Tuning a nanobody against CbiG

The target is cobalamin biosynthesis protein CbiG from Tritonibacter multivorans, possibly one domain of it: MICAGLGLNSAVTADELAELLAQAPQRPEQIAILRSKQTVQGFTAFASLCPIKVIALDETEIVGEQVLTHSERVFARFGTGSVAEALALVAARLSTEPPAQAQLLGPRLISSSGHATLALAATTPAETQT

The starting nanobody: QVQLVESGGGLAKPGGSLRLSCVATGTLSRITDMGWYRQAPGKDRELVAEISEDGRTKYADSVKGRFTISRDDAKNAVYLQMSDLKSEDTAVYYCNIVEERRLNGRLVDYLYWGQGTRVTVSS

Modelled complex:
């Protein structure tokens, strides 16, 4: 299963999020966002038109996640180097029961304005792991 | 796969009434919150009304006393009774449903949004 993590601020637009999702190298089956961001107006406009399932996670769920990006500012606030990458990993692990291992499919993508980031993670099913 | 189907929008005159409906299709576990948002042209989307699982409601100040939200858990439906409509109520109205699911011993919120139903209030 491929899951996306979406980082955003209050200035993001729905068009920006749609464009960022279109740039993803693979289509995610779920998108994760921080619960605190689910009412941001650009996001709600985007989500109402998006066929992909959205889940909300608390900030505590991403603390300590080992990610590819190492932003000191983001780490100081969220306990991880990247909100989008951490959300993607957590969402991918939660998509199975029992939890599977998850792996980032690359570094996060950044929207042209910088208001949004997107990262992808995939589960690594036991029959396909080396 | 869950889909939200909104209905009941349309044209109304000032002082008139409309009833919006939103029904979730598909299999849902536990619906905790259901609500209505609206977006007028050139404006930001705003919360109109929200109803929790235990029946507690929350309304935007601009609609208090005029709009009533209700839910029917047997049908997975949420309704917005709109009375005393005003021209400033003209917007696209979107329903929202929050499903709580347990994944790997954790409670996770799944968010669902409708496509919108247009309400136009004009003299």
């Amino acid at each position: 299963m491929i899951c996306a993590g979406l980082g955003l601020n209050s200035a993001v637009t729905a068009d920006e999020l749609a464009e960022l999702l279109a740039q993803a190298p693979q289509r995610p089956e779920q998108i994760a966002i921080l619960r605190s961001k689910q009412t941001v107006q650009g996001f709600t406009a985007f989500a109402s038109l998006c066929p992909i399932k959205v889940i909300a996670l608390d900030e505590t769920e991403i603390v300590g996640e080992q990610v590819l990006t190492h932003s000191e500012r983001v780490f100081a606030r969220f306990g991880t180097g990247s909100v989008a990458e951490a959300l993607a990993l957590v969402a991918a692990r939660l998509s199975t029961e029992p939890p599977a291992q998850a792996q980032l499919l690359g570094p996060r993508l950044i929207s042209s304005s910088g208001h949004a980031t997107l990262a992808l993670a995939a589960t690594t099913p036991a029959e396909t792991q080396t | 796969q869950v889909q939200l189907v909104e209905s009941g929008g349309g044209l109304a005159k000032p002082g008139g009434s409309l009833r919006l409906s939103c029904v979730a299709t598909g299999t849902l576990s536990r619906i905790t919150d259901m609500g209505w948002y609206r977006q007028a042209p050139g404006k930001d989307r705003e919360l109109v009304a929200e109803i929790s699982e235990d029946g507690r409601t929350k309304y935007a100040d601009s609609v208090k006393g005029r709009f009533t939200i209700s839910r029917d858990d047997a049908k997975n439906a949420v309704y917005l009774q709109m009375s005393d409509l005003k021209s400033e109520d003209t917007a696209v109205y979107y329903c929202n449903i929050v499903e709580e699911r347990r994944l790997n011993g954790r409670l996770v919120d799944y968010l669902y949004w409708g496509q919108g139903t247009r309400v136009t209030v004009s003299s």

The site spans a target strand around Val54 to Ala56, helical residues such as Arg35, Thr44 and Glu61, and a loop around Thr96 to Pro99. The binder meets it with its CDR3 loop and framework residues Arg45 and Trp113. Numbering is sequential along each chain, not an antibody scheme. Every structure and outcome here is a computer prediction, not a laboratory measurement.

Each trial mutates the template, the best design so far, and is compared with it. Mutated residues are always the binder's, and the partners they contact are the target's.

Q: Asn104 hydrogen-bonds to the Leu94 and Thr96 backbone and rests on Glu97 and Pro99, while Tyr110 lies against Lys53 and Ile55. What do N104I and Y110M do?

A: The design ranks worse, with no reliable placement on the target. Losing a polar amide and an aromatic ring together leaves the cause open.

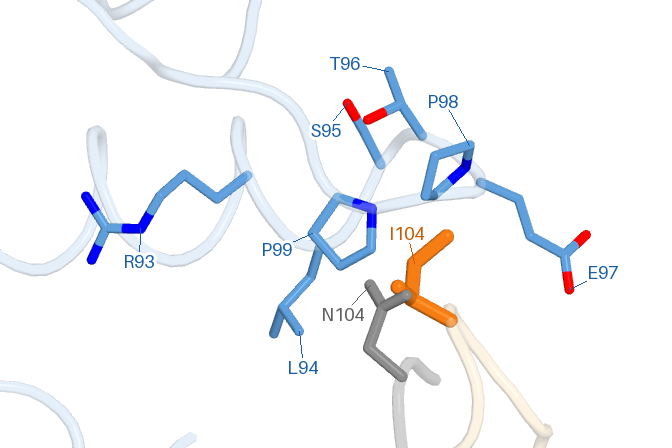
N104I beside target Leu94, Thr96 and Pro99, with the old side chain gray, the new one orange and the target blue. These views use one predicted model apiece and draw its polar contacts as dashes; the discussion ignores those that don't recur across predictions.

Q: Tyr110 covers Lys53 and Ile55, and Tyr112 grazes Lys53. Leu111 touches Gln38, Val54 and Ala56, pairing backbones with Val54. How do Y110F, L111F and Y112A fare?

A: Predicted binding is reduced, and the pose is uncertain. Phe111 may be too bulky, though it is not tested alone.

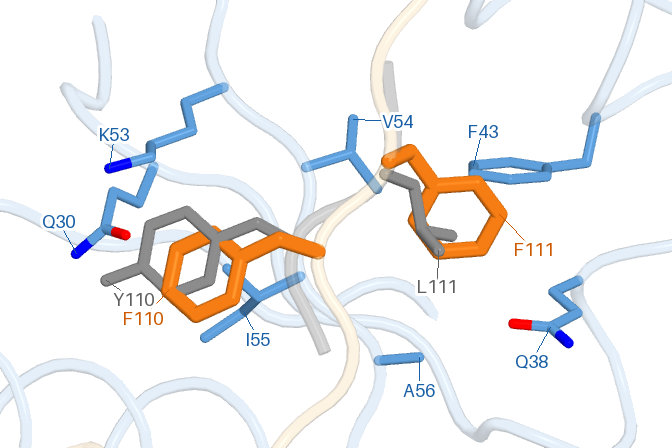
L111F and Y110F near target Gln38, Lys53, Val54 and Ile55.

Q: Asn104 meets the target's loop, Val108 rests on Ile55 and Leu57, and Tyr110 on Lys53 and Ile55. What follows from N104T, V108S and Y110E?

A: The variant ranks lower and has no dependable pose. Serine and glutamate are probably poor cover for a hydrophobic patch.

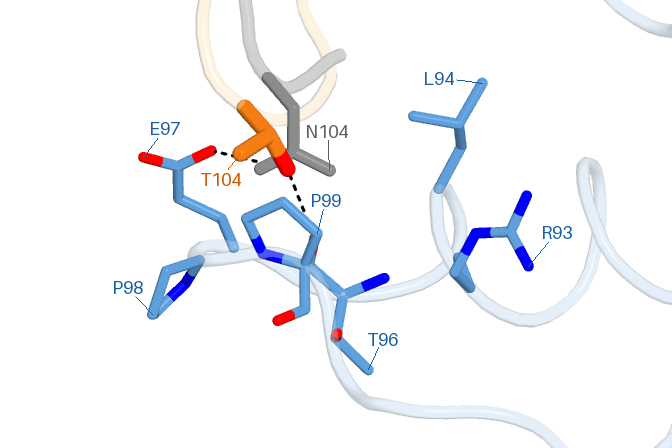
N104T beside target Leu94, Thr96 and Pro99.

Q: N104Y and Y110W enlarge the residues facing the Thr96 loop and the Lys53 and Ile55 pair. What happens?

A: Predicted affinity decreases. No convincing complex emerges, so contacts cannot explain the result.

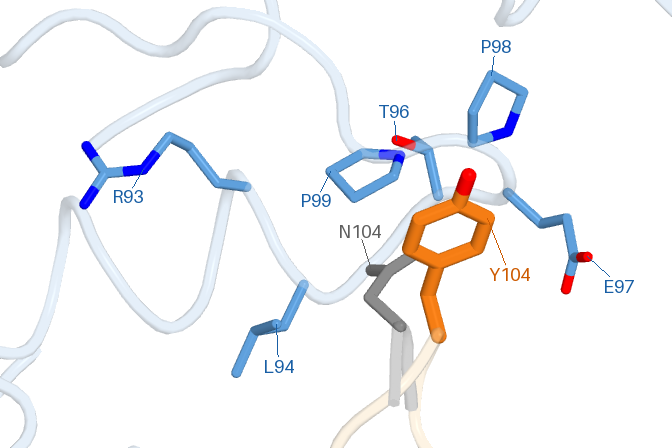
N104Y near target Thr96, Glu97 and Pro99.

Q: N104K and V108E replace the asparagine by Glu97 and the valine on Ile55 and Leu57. How does this pair rank?

A: It ranks worse, again without a settled pose. A charge against two hydrophobic side chains is a plausible cost.

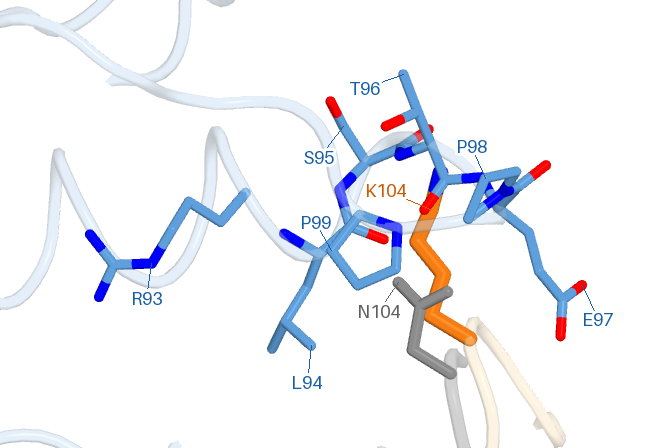
N104K, laid onto the earlier design's pose, near target Thr96, Glu97 and Pro99.

Q: Val98 has no stable partner. Asp109 forms a salt bridge with Arg35 and pairs backbones with Ala56. What comes of V98T and D109Y?

A: Predicted affinity increases greatly, and this becomes the template. Tyr109 keeps the backbone bond, hydrogen-bonds to Arg35 and packs against Arg35 and Ala56. Thr98 brushes Gln38, and the binder's Leu111 gains Phe43. The ring's added packing likely outweighs the salt bridge, although Thr98 may contribute.

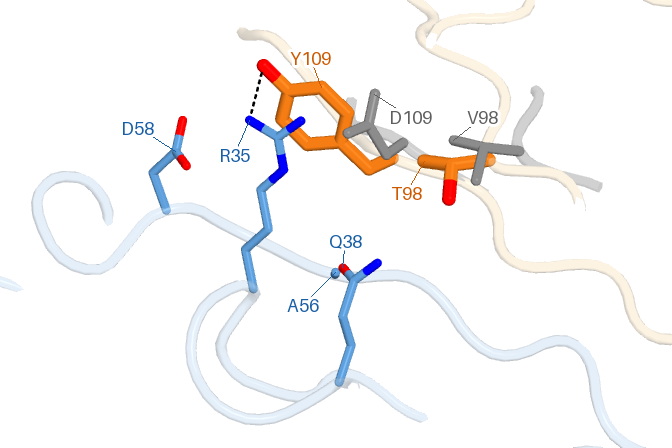
D109Y and V98T with target Arg35, Gln38 and Ala56.

Q: Tyr109 engages Arg35 and Ala56, whereas Tyr112 now lacks a steady contact. What about Y109H and Y112T?

A: The design ranks far lower and cannot be placed with confidence. Either the smaller ring or some lost support within the binder could be responsible.

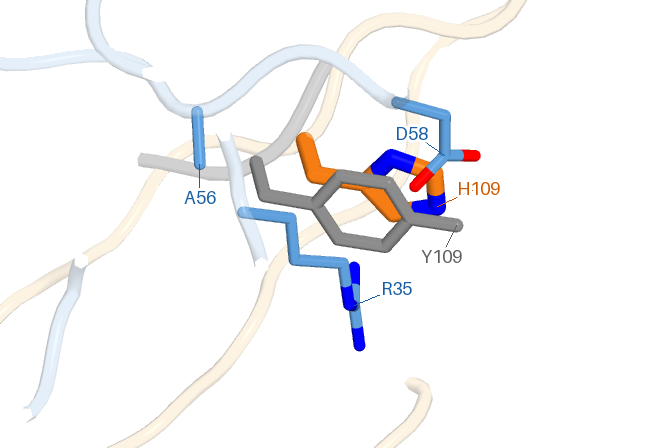
Y109H near target Arg35, Ala56 and Asp58.

Q: Asn104 now bonds to the Thr96 backbone and touches Pro99, and Tyr110 still covers Lys53 and Ile55. How do N104R and Y110L compare?

A: They rank worse. Arg104 adds a bond to the Leu94 backbone, but Leu110 loses Lys53. The binder's Arg106 bonds to the Glu61 backbone yet nears the target's Arg93. Thinner packing and charge repulsion may outweigh the new bonds.

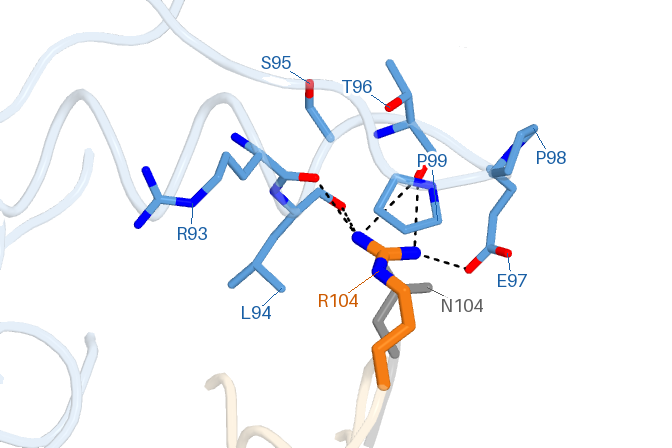
N104R beside target Leu94, Thr96 and Pro99.

Q: N104Y and Y109T alter the contacts with Thr96 and Pro99, and with Arg35 and Ala56. What is the result?

A: Predicted binding is sharply reduced. Tyr104 bonds to Glu97 and packs along Glu97 to Pro99, but Thr109 retains only the backbone bond to Ala56. The binder's Leu111 trades Phe43 for Ile55. Leaving Arg35 uncovered is the likely cost.

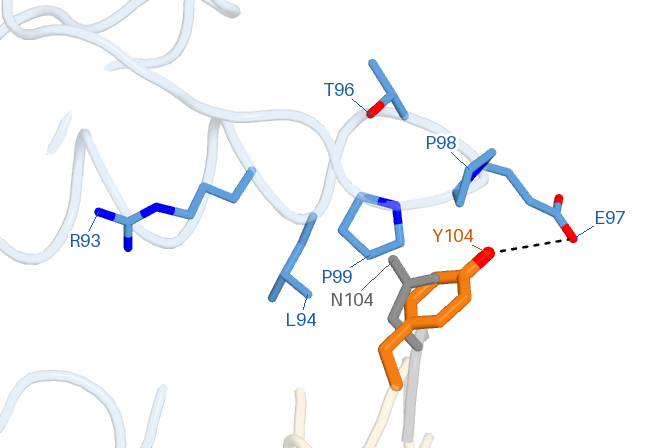
N104Y against target Glu97, Pro98 and Pro99.

Q: Thr98 skims Gln38, Tyr109 holds Arg35 and Ala56, and Leu111 meets Gln38, Phe43 and Val54. What do T98Q, Y109L and L111M bring?

A: The variant ranks much worse, with no trustworthy pose. Leucine cannot hydrogen-bond to Arg35 through its side chain, which may be part of the reason.

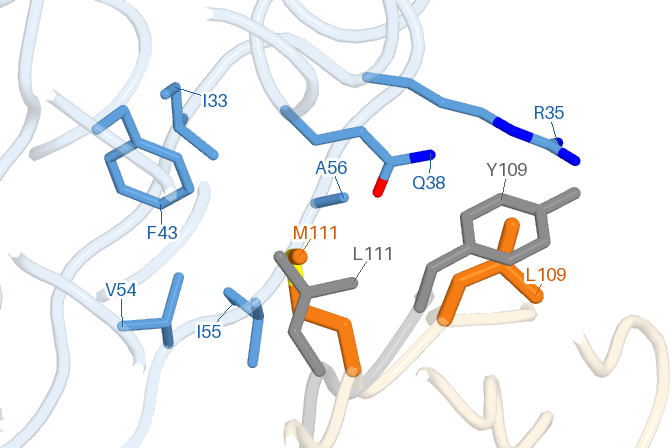
Y109L and L111M near target Arg35, Gln38, Phe43 and Ala56.

Q: Leu103 only grazes Leu94, and Tyr112 has no steady partner. Do L103F and Y112N matter?

A: The design is predicted to bind far more weakly. Phe103 packs against Leu94, Asn112 stays free, and the binder's Arg45 adds packing on Ser48. These contacts do not explain the drop; Tyr112 may help shape the binder's loop.

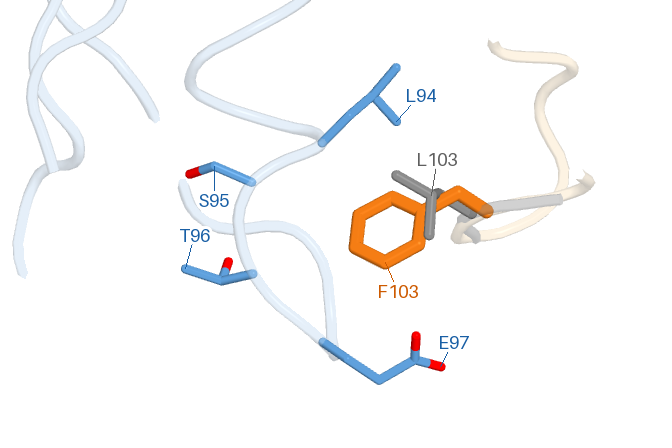
L103F beside target Leu94 and Thr96.

Q: With Leu103 skimming Leu94 and Tyr110 on Lys53 and Ile55, where do L103F and Y110L rank?

A: Lower. Phe103 hardly reaches Leu94, and Leu110 keeps Lys53 but loses Ile55, although the binder's Tyr109 gains a bond to Asp58. In both its trials, Leu110 seems too small to span the two partners.

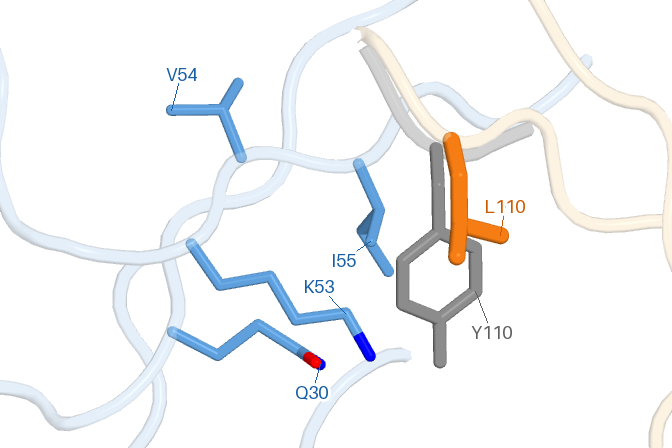
Y110L near target Lys53 and Ile55.

Q: Arg106 packs against Glu61 and Leu94 and forms a salt bridge with Glu61. Leu107 brushes Leu57, and Tyr110 spans Lys53 and Ile55. How do R106V, L107Y and Y110F fare?

A: Predicted binding is improved, and all three enter the template. Val106 keeps the packing without the salt bridge, Tyr107 still only brushes Leu57, and Phe110 keeps both partners. The bridge and the hydroxyl at 110 appear dispensable, but the contacts do not identify the gain.

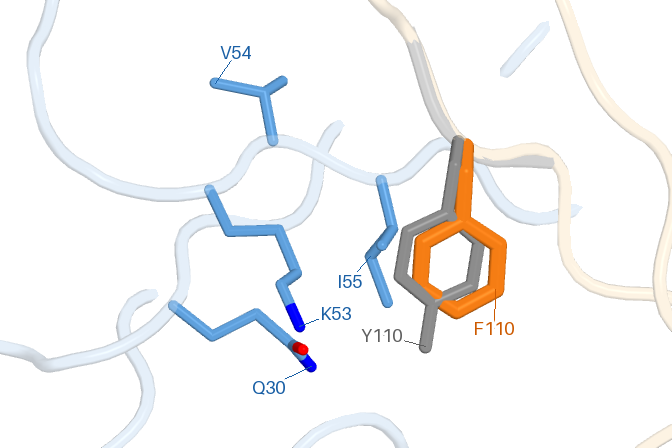
Y110F against target Lys53 and Ile55.

Q: Asp33, in CDR1, lightly touches Arg35, while Tyr109 bonds to it and covers it and Ala56. What is the effect of D33T and Y109H?

A: Predicted affinity decreases. Thr33 loses contact, while His109 keeps the same kinds of interaction as tyrosine. The smaller ring, or the loss of a negative charge near Arg35, could account for it.

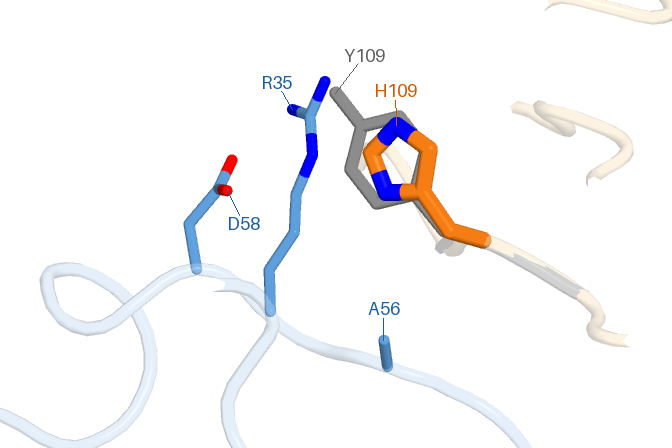
Y109H with target Arg35 and Ala56.

Q: Val106 sits on Glu61 and Leu94, and Leu111 meets Gln38, Phe43 and Val54. What happens with V106Y and L111M?

A: The design ranks far worse. Tyr106 adds Val90, and the binder's Asp33 and Tyr107 gain polar contacts with Arg35 and Glu61 respectively. However, Met111 loses Phe43 and the Val54 backbone bond, and the binder's Arg45 and Asn104 lose their bonds to Ser48 and Thr96. The binder may have shifted, weakening the strand pairing.

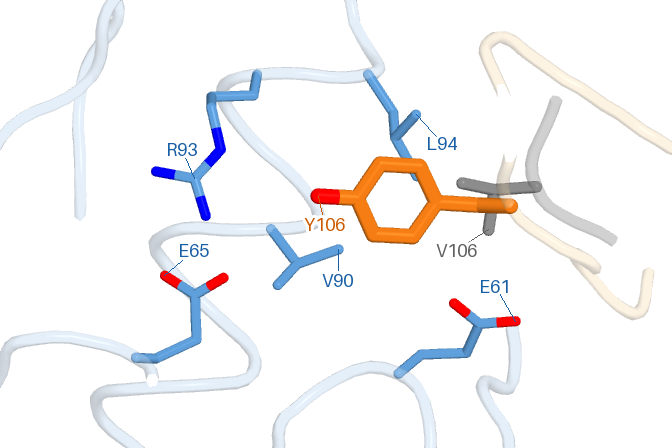
V106Y near target Glu61, Val90 and Leu94.

Q: Ser29, in CDR1, has no steady partner, and Asn104 contacts Thr96 and Pro99. What do S29F and N104S do?

A: The design ranks higher and becomes the template. Phe29 makes no stable contact, Ser104 keeps Pro99 without the Thr96 bond, and the binder's Arg45 regains a bond to the Thr44 backbone. The benefit may be indirect, and could come from either mutation.

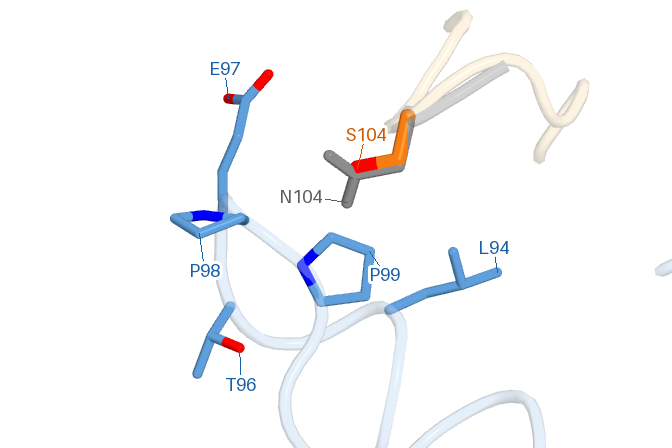
N104S beside target Thr96 and Pro99.

Q: Tyr107 grazes Leu57, and Val108 rests on Ile55 and Leu57. How do Y107G and V108A turn out?

A: Predicted affinity falls steeply. Gly107 still skims Leu57, but Ala108 loses Ile55 and only brushes Ala56 and Leu57. The binder's Arg45 loses its Thr44 bond. Alanine probably underfills the patch, and glycine may loosen the loop.

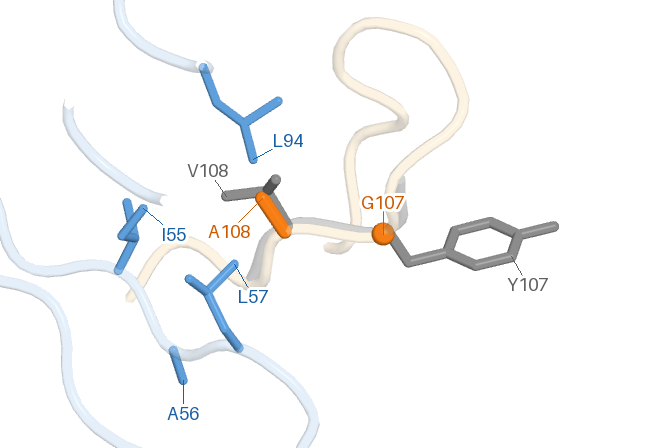
V108A and Y107G near target Ile55, Ala56 and Leu57.

The best design carries S29F, V98T, N104S, R106V, L107Y, D109Y and Y110F. It ranks far better than the start, with a confidently predicted interface: QVQLVESGGGLAKPGGSLRLSCVATGTLFRITDMGWYRQAPGKDRELVAEISEDGRTKYADSVKGRFTISRDDAKNAVYLQMSDLKSEDTAVYYCNITEERRLSGVYVYFLYWGQGTRVTVSS

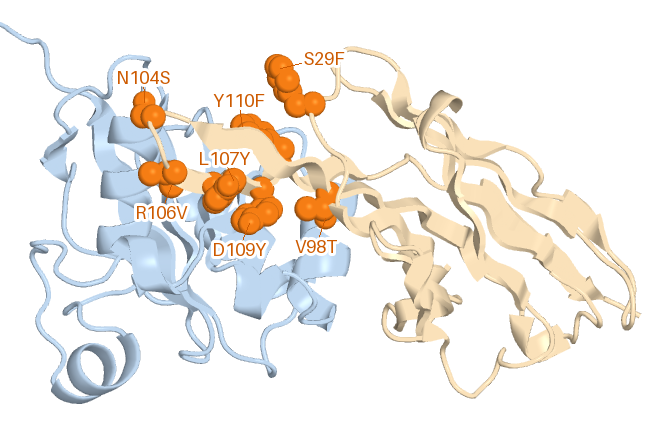
The final complex, target pale blue and binder pale orange, with side chains changed from the start as orange spheres.

The predictions favor a CDR3 that pairs backbones with the target's Val54 and Ala56 and covers the surrounding side chains. On the binder, that means valine at 108 for Ile55 and Leu57, tyrosine at 109 for Arg35, phenylalanine or tyrosine at 110 for Lys53 and Ile55, and leucine at 111 for Gln38 and Phe43. Compact residues suffice at 104 and 106. The framework's Tyr37, Asp44, Arg45 and Trp113, never mutated, cover the target surface from Gln41 to Ser48.

The predictions disfavor shrinking 108 or making it polar, and replacing Tyr109, Leu111 or the seemingly idle Tyr112, although all these changes came with other mutations. Here, well-fitted packing appears to count for more than salt bridges or extra hydrogen bonds.